Side-chain edits in an antibody Fv directed at the bacterial toxin YoeB

The binder covers a surface of YoeB built largely from loops, with adjoining strands and the edge of a helix. The site mixes charged side chains, exposed backbone and a hydrophobic patch. All structures here are computer models, and each effect on binding is predicted from them, not measured.

Target sequence: MQTKIIQWDFDAWEDYLYWQTQDKKMLKKINQLVKDISRNPFEGIGKPEPLKGNLTGFWSRRIDGEHRLVYAVEDDKVLIFSCKGHYDD

Starting Fv: VH: EVQLVQSGAEVKKPGESLKISCKGSGYTGRFDPIGWVRQMPGKGLEWMGYIVIRYGYPRYSEKFKVQVTISADKSISTAYLQWSSLKASDTAMYYCARAVHDKENNSYVWVWGQGTLVTVSS VL: DIVMTQTPLSLSVTPGQPASISCRSSQSLLHSDGDYLVHWYLQKPGQSPQLLIYEASNRFSGVPDRFSGSGSGTDFTLKISRVEAEDVGVYYCMQLLQLPYTFGQGTKVEIK

Computed backbone of the complex, before any changes:
Amino acid sequence: MQTKIIQWDFDAWEDYLYWQTQDKKMLKKINQLVKDISRNPFEGIGKPEPLKGNLTGFWSRRIDGEHRLVYAVEDDKVLIFSCKGHYDD
Amino acid sequence: EVQLVQSGAEVKKPGESLKISCKGSGYTGRFDPIGWVRQMPGKGLEWMGYIVIRYGYPRYSEKFKVQVTISADKSISTAYLQWSSLKASDTAMYYCARAVHDKENNSYVWVWGQGTLVTVSS
Amino acid sequence: DIVMTQTPLSLSVTPGQPASISCRSSQSLLHSDGDYLVHWYLQKPGQSPQLLIYEASNRFSGVPDRFSGSGSGTDFTLKISRVEAEDVGVYYCMQLLQLPYTFGQGTKVEIK
């Protein structure tokens, strides 16, 4: 399945802008993850994991040991909700 | 202490719109997810969908995706379930539920509201 | 969607006797962290559902020890070692592995 729309929550966009000014290696990783998700929403790089509990129906991929990309997939959209910090924090 | 308070019972006619609410209190969870469950008279429980209030993004069961709208008002910790045009078959008890972190067991459990009875009849 | 099938759908029990309710899922409910994401609820007449067992086998706080859960993979069981009058109602299993969450059909427990 290939998605055709990437939708960013405003908080996720603020995270993205943070990395643009603070660490472009992190930004590059996020771009790679989003591209991979658009082609393979539930498999691929970054150890994709379905979340449970308060975030069931959402997925994560590892940006690094500390930071996660949190997203959901609906129809042909990928919705990005966070790309800084950890969802258990 | 976590509490969910749902809006009161409704008696409506087919074709009318309706918006019922579920307000949380005494709760400081980071993501604040609220789910909706339907129970038709004499029937079992059906998950309709839920919304993570922090993200403002609802997730629907496919059965209900075109029948209802789930929304939230983050500023007052309230989730809503809305119909644009009620049918008699929408007569049911509607529960909301909120995921609460059980820190002792590091797991999430759902706390349920008291229910809102919706009756749709001519 | 994950289908949850409960058996029996109705159970009439003599007070003090055991009861057993089965729940079978259409696929494994094992999460990657090793937990089985299935809960058991009791809905007493006129009330909202109350949690009894979470994650297949863990008794929720305040639930009497006569209630127990077990199982793995696709087969799960709720047992009541000695049914009391206050245990009447409809019991539901619920999977929480993936959306939409789904419930079993319910098992009505009555005292005969």

Binder residues carry the prefix H: (heavy chain) or L: (light chain), and target residues carry none. Numbering is sequential along each chain and follows no antibody scheme. At the start, CDR-L1 surrounds Lys52, CDR-H1, CDR-H3 and CDR-L3 line the loop from Gly53 to Gly57, and CDR-H2 covers Phe58, Leu79 and Phe81. Each mutant is made from the best design so far and compared with it.

1. The variant with glutamate in place of H:Tyr108 is predicted to bind the target worse. This CDR-H3 tyrosine rests against Gly53 and Asn54, where a flat ring can lie close to the backbone. The mutant yields no reliable model of the complex, so it is only an inference that a carboxylate covers this surface poorly.

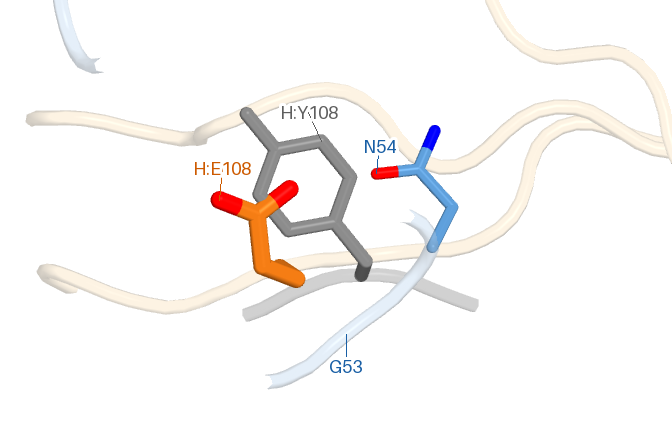
Glutamate in place of H:Tyr108 near Gly53 and Asn54, with the old side chain gray, the new one orange and target residues blue. Throughout, dashed lines are the polar contacts of just the one model drawn; the text goes by what most predictions agree on, which may be fewer bonds.

2. With histidine in place of H:Tyr50, the modelled complex seems more loosely bound. The CDR-H2 tyrosine hydrogen-bonds to the backbone of Thr56. Histidine may be too short to reach that partner, although the mutant's placement is too uncertain to confirm this.

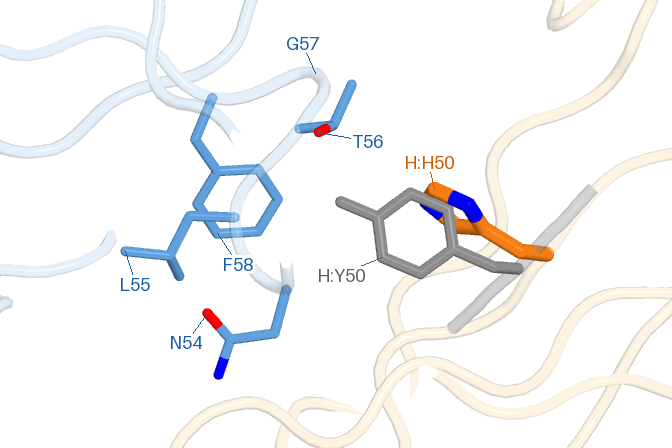
Histidine in place of H:Tyr50, beside the target loop from Asn54 to Phe58.

3. Phenylalanine in place of L:Tyr101 is a predicted winner for binding the target. The CDR-L3 ring stays against Thr56 but gives up its hydrogen bond to it, and a separate salt bridge between framework H:Lys65 and Asp75 disappears. These losses do not explain the gain; possibly the hydroxyl costs more to remove from water than its bond repays. The edit is carried forward.

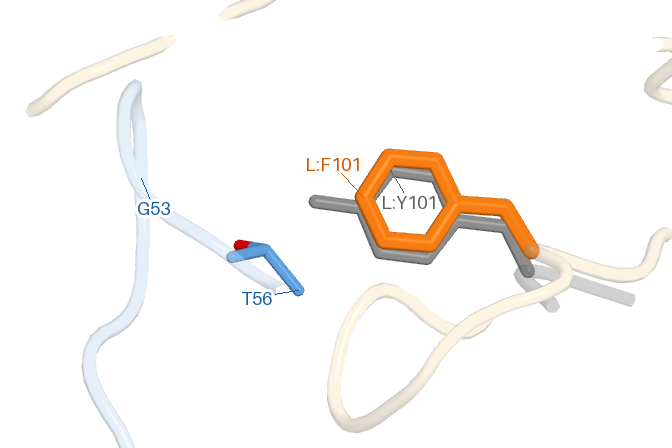
Phenylalanine in place of L:Tyr101, with Gly53 and Thr56.

4. The variant with tyrosine in place of H:His101, threonine in place of L:Ser32 and serine in place of L:Asp33 is expected to bind about as well. Neither residue at H:101, in CDR-H3, holds a persistent contact. In CDR-L1, the threonine grazes Pro50 as well as Glu49, and L:Ser33 replaces the aspartate's salt bridge and packing with a hydrogen bond to the same Lys52. A small polar partner may suffice there, unless the edits offset one another. None is kept.

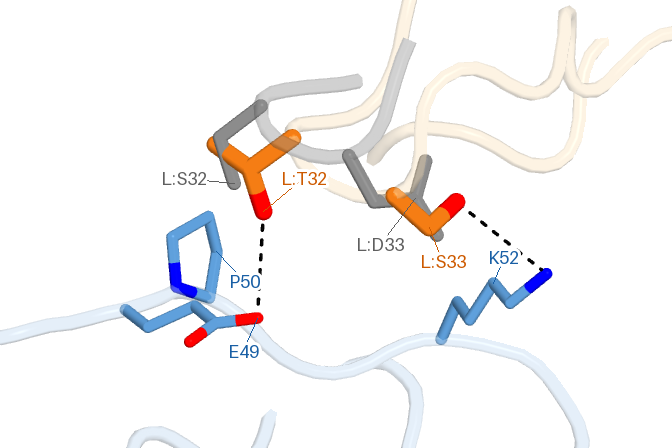
Serine in place of L:Asp33 and threonine in place of L:Ser32, with Glu49, Pro50 and Lys52.

5. With leucine in place of H:Val52, the computed complex seems just as tightly bound. Both aliphatic side chains lean on Phe58 from CDR-H2, and the extra carbon finds no new partner. The best design so far retains valine.

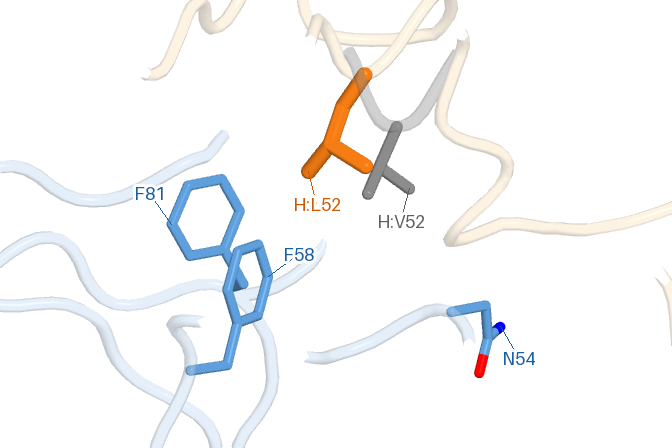
Leucine in place of H:Val52, with Asn54, Phe58 and Phe81.

6. Asparagine in place of H:Arg59 counts as a loss for predicted binding. The CDR-H2 arginine hydrogen-bonds to the backbone of Gly57, whereas asparagine only brushes Glu74. Neighbouring H:Tyr57 also loses its hydrogen bond to Glu74. The position appears to need a donor with a long reach.

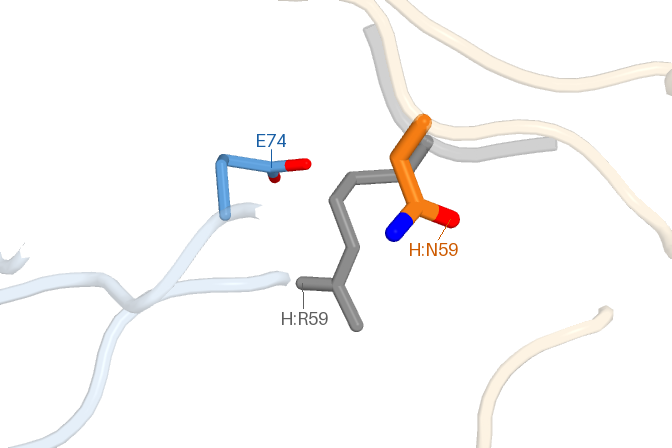
Asparagine in place of H:Arg59 near Glu74, with the old binder superimposed on the new pose.

7. The variant with lysine in place of H:Phe31, lysine in place of H:Arg54 and threonine in place of L:Leu37 is predicted to bind worse. In CDR-H1, H:31 trades hydrophobic contact with Leu55 for hydrogen bonds to Asn54, through its own backbone, and to the backbone of Tyr87. In CDR-H2, H:54 loses its salt bridge with Asp11, while L:37 still touches Lys52. Elsewhere, the H:Lys65 bridge to Asp75 returns and L:Leu99 leaves Thr56. The new polar contacts apparently do not cover the losses, but no single edit can be blamed.

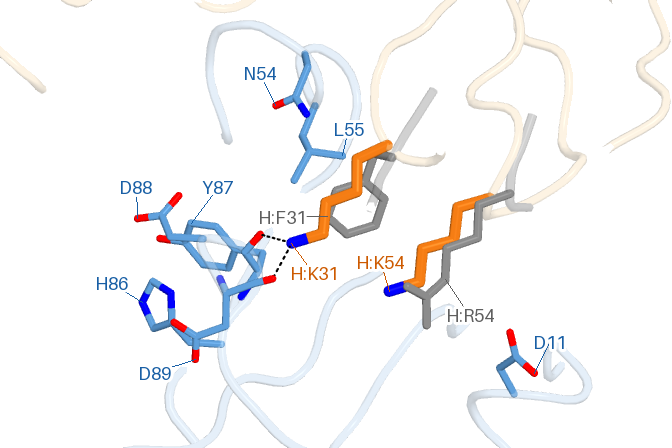
Lysine in place of both H:Phe31 and H:Arg54, with Asp11, Asn54, Leu55 and Tyr87.

8. With serine in place of H:Arg59, serine in place of L:Asp35 and aspartate in place of L:Leu37, the modelled complex seems more loosely bound. H:Ser59 loses the bond to Gly57 and finds no lasting substitute. In CDR-L1, the L:35 salt bridge to Lys52 becomes a hydrogen bond, and L:37 leaves that lysine to bond with the Gly53 backbone. H:Arg30, H:Phe31 and H:Tyr55 gain contacts with Lys84, Tyr87 and Phe81, respectively, but H:Tyr108 parts from Gly53 and L:Leu99 from Gly57. The result fits a need for arginine at H:59, without isolating it.

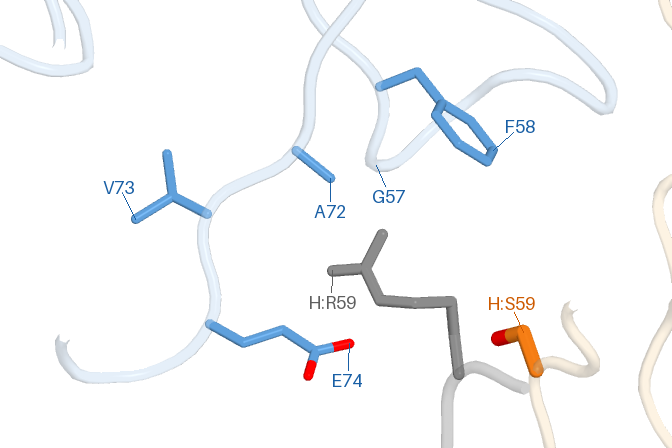
Serine in place of H:Arg59, with Gly57, Phe58 and Glu74.

9. Glutamine in place of H:Tyr108 is a losing edit for predicted binding. It keeps the contact with Asn54 but no longer covers Gly53. Since neutral glutamine and charged glutamate both fall short, the missing ring is a likelier cause than charge alone.

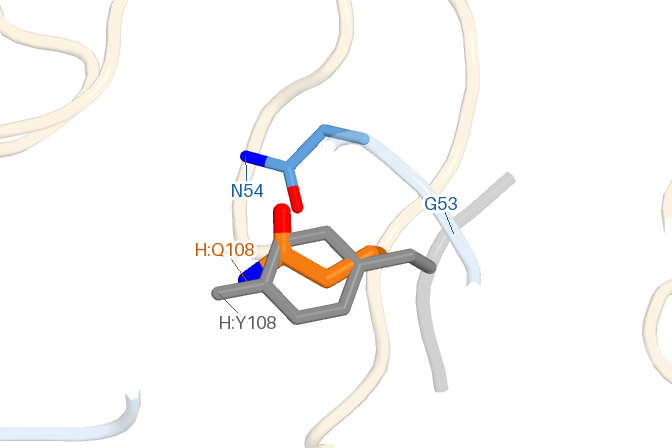
Glutamine in place of H:Tyr108, with Gly53 and Asn54.

10. The variant with asparagine in place of H:Arg59, serine in place of L:Leu99 and lysine in place of L:Phe101 is expected to bind far worse. The original side chains converge on Thr56 and Gly57, and the mutant cannot be placed on the target with confidence. The asparagine alone is less harmful in mutant 6, which suggests that making the hydrophobic CDR-L3 pair polar adds to the damage.

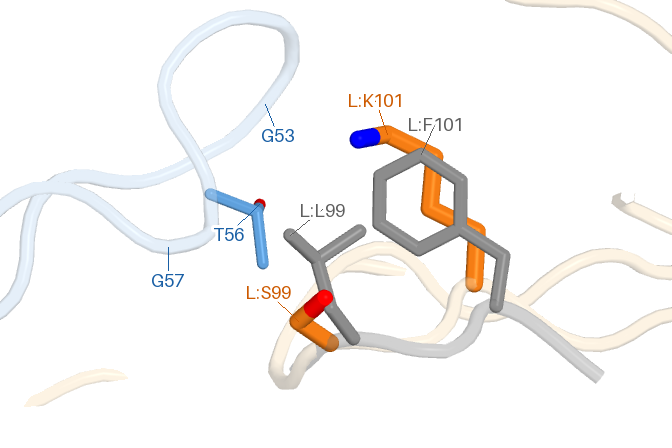
Serine in place of L:Leu99 and lysine in place of L:Phe101, with Gly53, Thr56 and Gly57.

11. With tyrosine in place of H:Arg30, proline in place of H:Trp110 and threonine in place of L:Leu99, the computed complex seems more loosely bound. H:Arg30 has no stable partner in the best design so far, whereas the tyrosine lies against Ser82, His86 and Tyr87 and forms hydrogen bonds with Ser82, Lys84 and Asp89. However, H:110 in CDR-H3 loses its faint touch on Gly53, L:99 releases Thr56 and Gly57, and the binder shifts. H:Phe31 gains Tyr87 and H:Tyr50 gains Asn54, but H:Tyr57 loses Leu79, H:Arg59 loses Gly57 and H:Tyr108 loses Gly53. A well-connected new side chain seemingly cannot offset this wider disruption, though the edits are not separated.

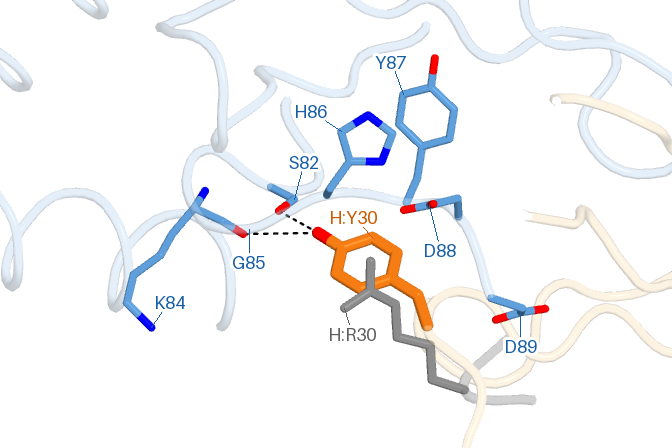
Tyrosine in place of H:Arg30, with Ser82 and the stretch from Lys84 to Asp89.

12. Valine in place of H:Tyr55 comes out as a loss for modelled binding. The CDR-H2 tyrosine spans Asp9 and Phe81, while valine reaches only Phe81. H:Tyr57 also loses its contact with Phe81, so in this background the edit may leave the hydrophobic patch less well covered.

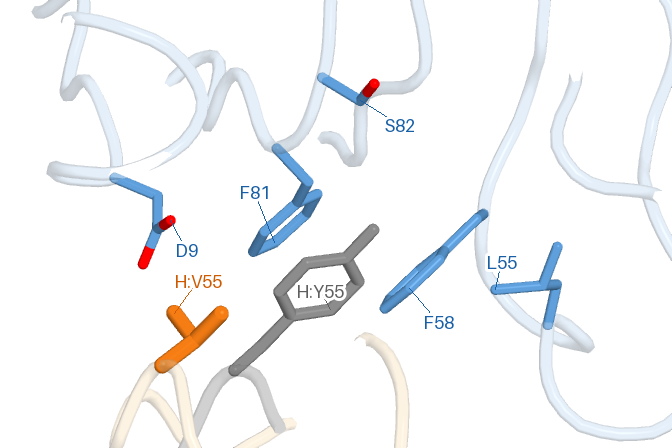
Valine in place of H:Tyr55, with Asp9, Phe58 and Phe81.

13. The variant with tryptophan in place of L:Asp33 is predicted to bind worse. The tryptophan hydrogen-bonds to Glu49 and spreads over Glu49, Leu51, Lys52 and Tyr87, but the salt bridge to Lys52 is gone. Serine, tolerated within mutant 4, still bonds to that lysine, so a compact polar partner probably matters more here than broad contact.

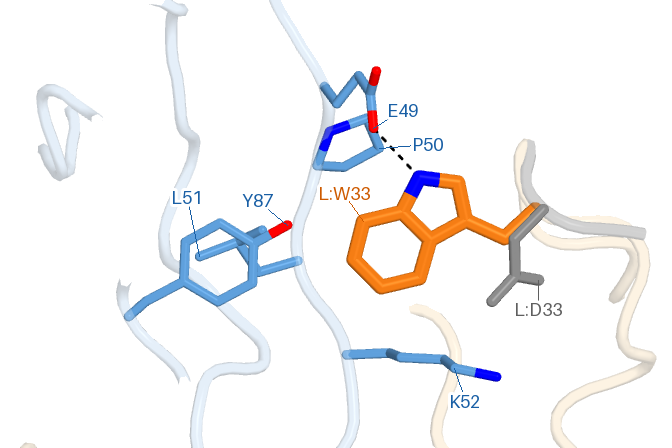
Tryptophan in place of L:Asp33, with Glu49, Leu51, Lys52 and Tyr87.

14. With aspartate in place of H:Tyr55, glycine in place of H:Tyr108 and leucine in place of L:Asp33, the complex is predicted to be far more loosely bound. The edits remove the ring on Asp9 and Phe81, the ring on Gly53 and Asn54, and a charged partner of Lys52. The new aspartate may also repel Asp9. No dependable structure emerges, so the share of each edit is unknown.

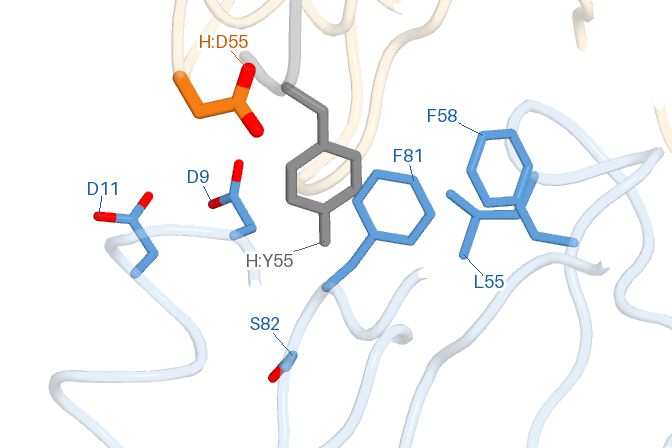
Aspartate in place of H:Tyr55, with Asp9, Asp11, Phe58 and Phe81.

15. Threonine in place of H:Pro33, leucine in place of H:Val52 and alanine in place of H:Tyr55 together make a large win for predicted binding. H:Thr33 keeps the CDR-H1 contact with Asn54, H:Leu52 reaches Phe81 as well as Phe58, and H:Ala55 keeps Phe81 while giving up Asp9. H:Arg30 and H:Phe31 settle against Ser82, and H:Phe31 also meets Tyr87. L:Asp33 loses its packing against Lys52 but retains the salt bridge. Leucine alone is neutral and valine at H:55 is unfavourable, so the edits may cooperate, perhaps with alanine making room for leucine. The threonine is never tested alone and could also contribute. All three edits are kept.

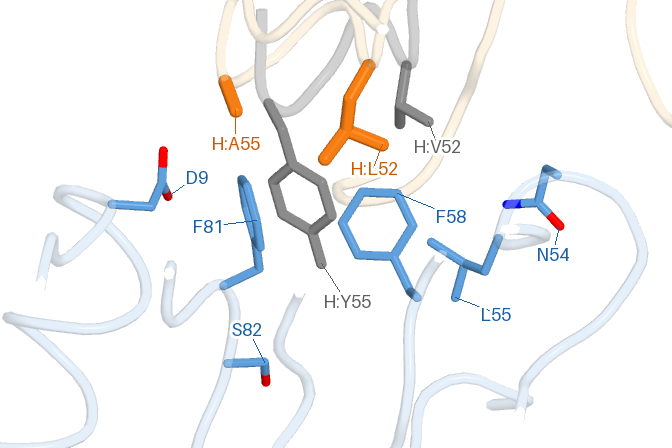
Alanine in place of H:Tyr55 and leucine in place of H:Val52, with Asp9, Phe58, Phe81 and Ser82.

Mutant 15 is the best design overall. It carries H:Thr33, H:Leu52, H:Ala55 and L:Phe101, has a confidently modelled interface, and is predicted to bind far better than the starting Fv.

Final Fv: VH: EVQLVQSGAEVKKPGESLKISCKGSGYTGRFDTIGWVRQMPGKGLEWMGYILIRAGYPRYSEKFKVQVTISADKSISTAYLQWSSLKASDTAMYYCARAVHDKENNSYVWVWGQGTLVTVSS VL: DIVMTQTPLSLSVTPGQPASISCRSSQSLLHSDGDYLVHWYLQKPGQSPQLLIYEASNRFSGVPDRFSGSGSGTDFTLKISRVEAEDVGVYYCMQLLQLPFTFGQGTKVEIK

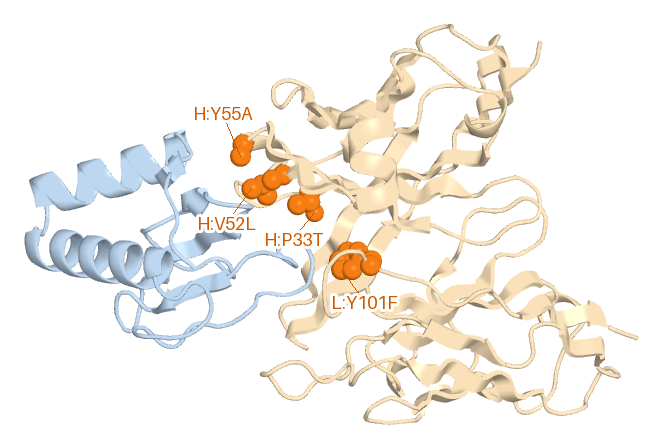
The whole final complex, with the target pale blue, the binder pale orange and the side chains that differ from the start as orange spheres.

Against this face of YoeB, the predictions favor a binder that follows the loop from Lys52 to Phe58 closely. Lys52 takes acidic or small polar partners, supplied in the final model by L:Asp33, L:Asp35 and L:Glu55, with L:Leu37 alongside. Gly53 suits an aromatic ring at H:108. Thr56 and Gly57 suit hydrophobic side chains at L:99 and L:101, with phenylalanine preferred to tyrosine at the latter, while their backbone is best reached by the long H:Tyr50 and H:Arg59.

Over Phe58 and Phe81, the favored arrangement is leucine at H:52 and alanine at H:55 beside H:Tyr57, supported only as a set with threonine at H:33. H:Phe31 on Leu55 and H:Arg54 on Asp11 appear worth keeping, on less direct evidence. The predictions argue against shortening H:50, H:59 or H:108, making the CDR-L3 pair polar, placing bulk at L:33, or substituting valine alone at H:55. They also caution against gaining peripheral contacts at the expense of the hold on the central loop.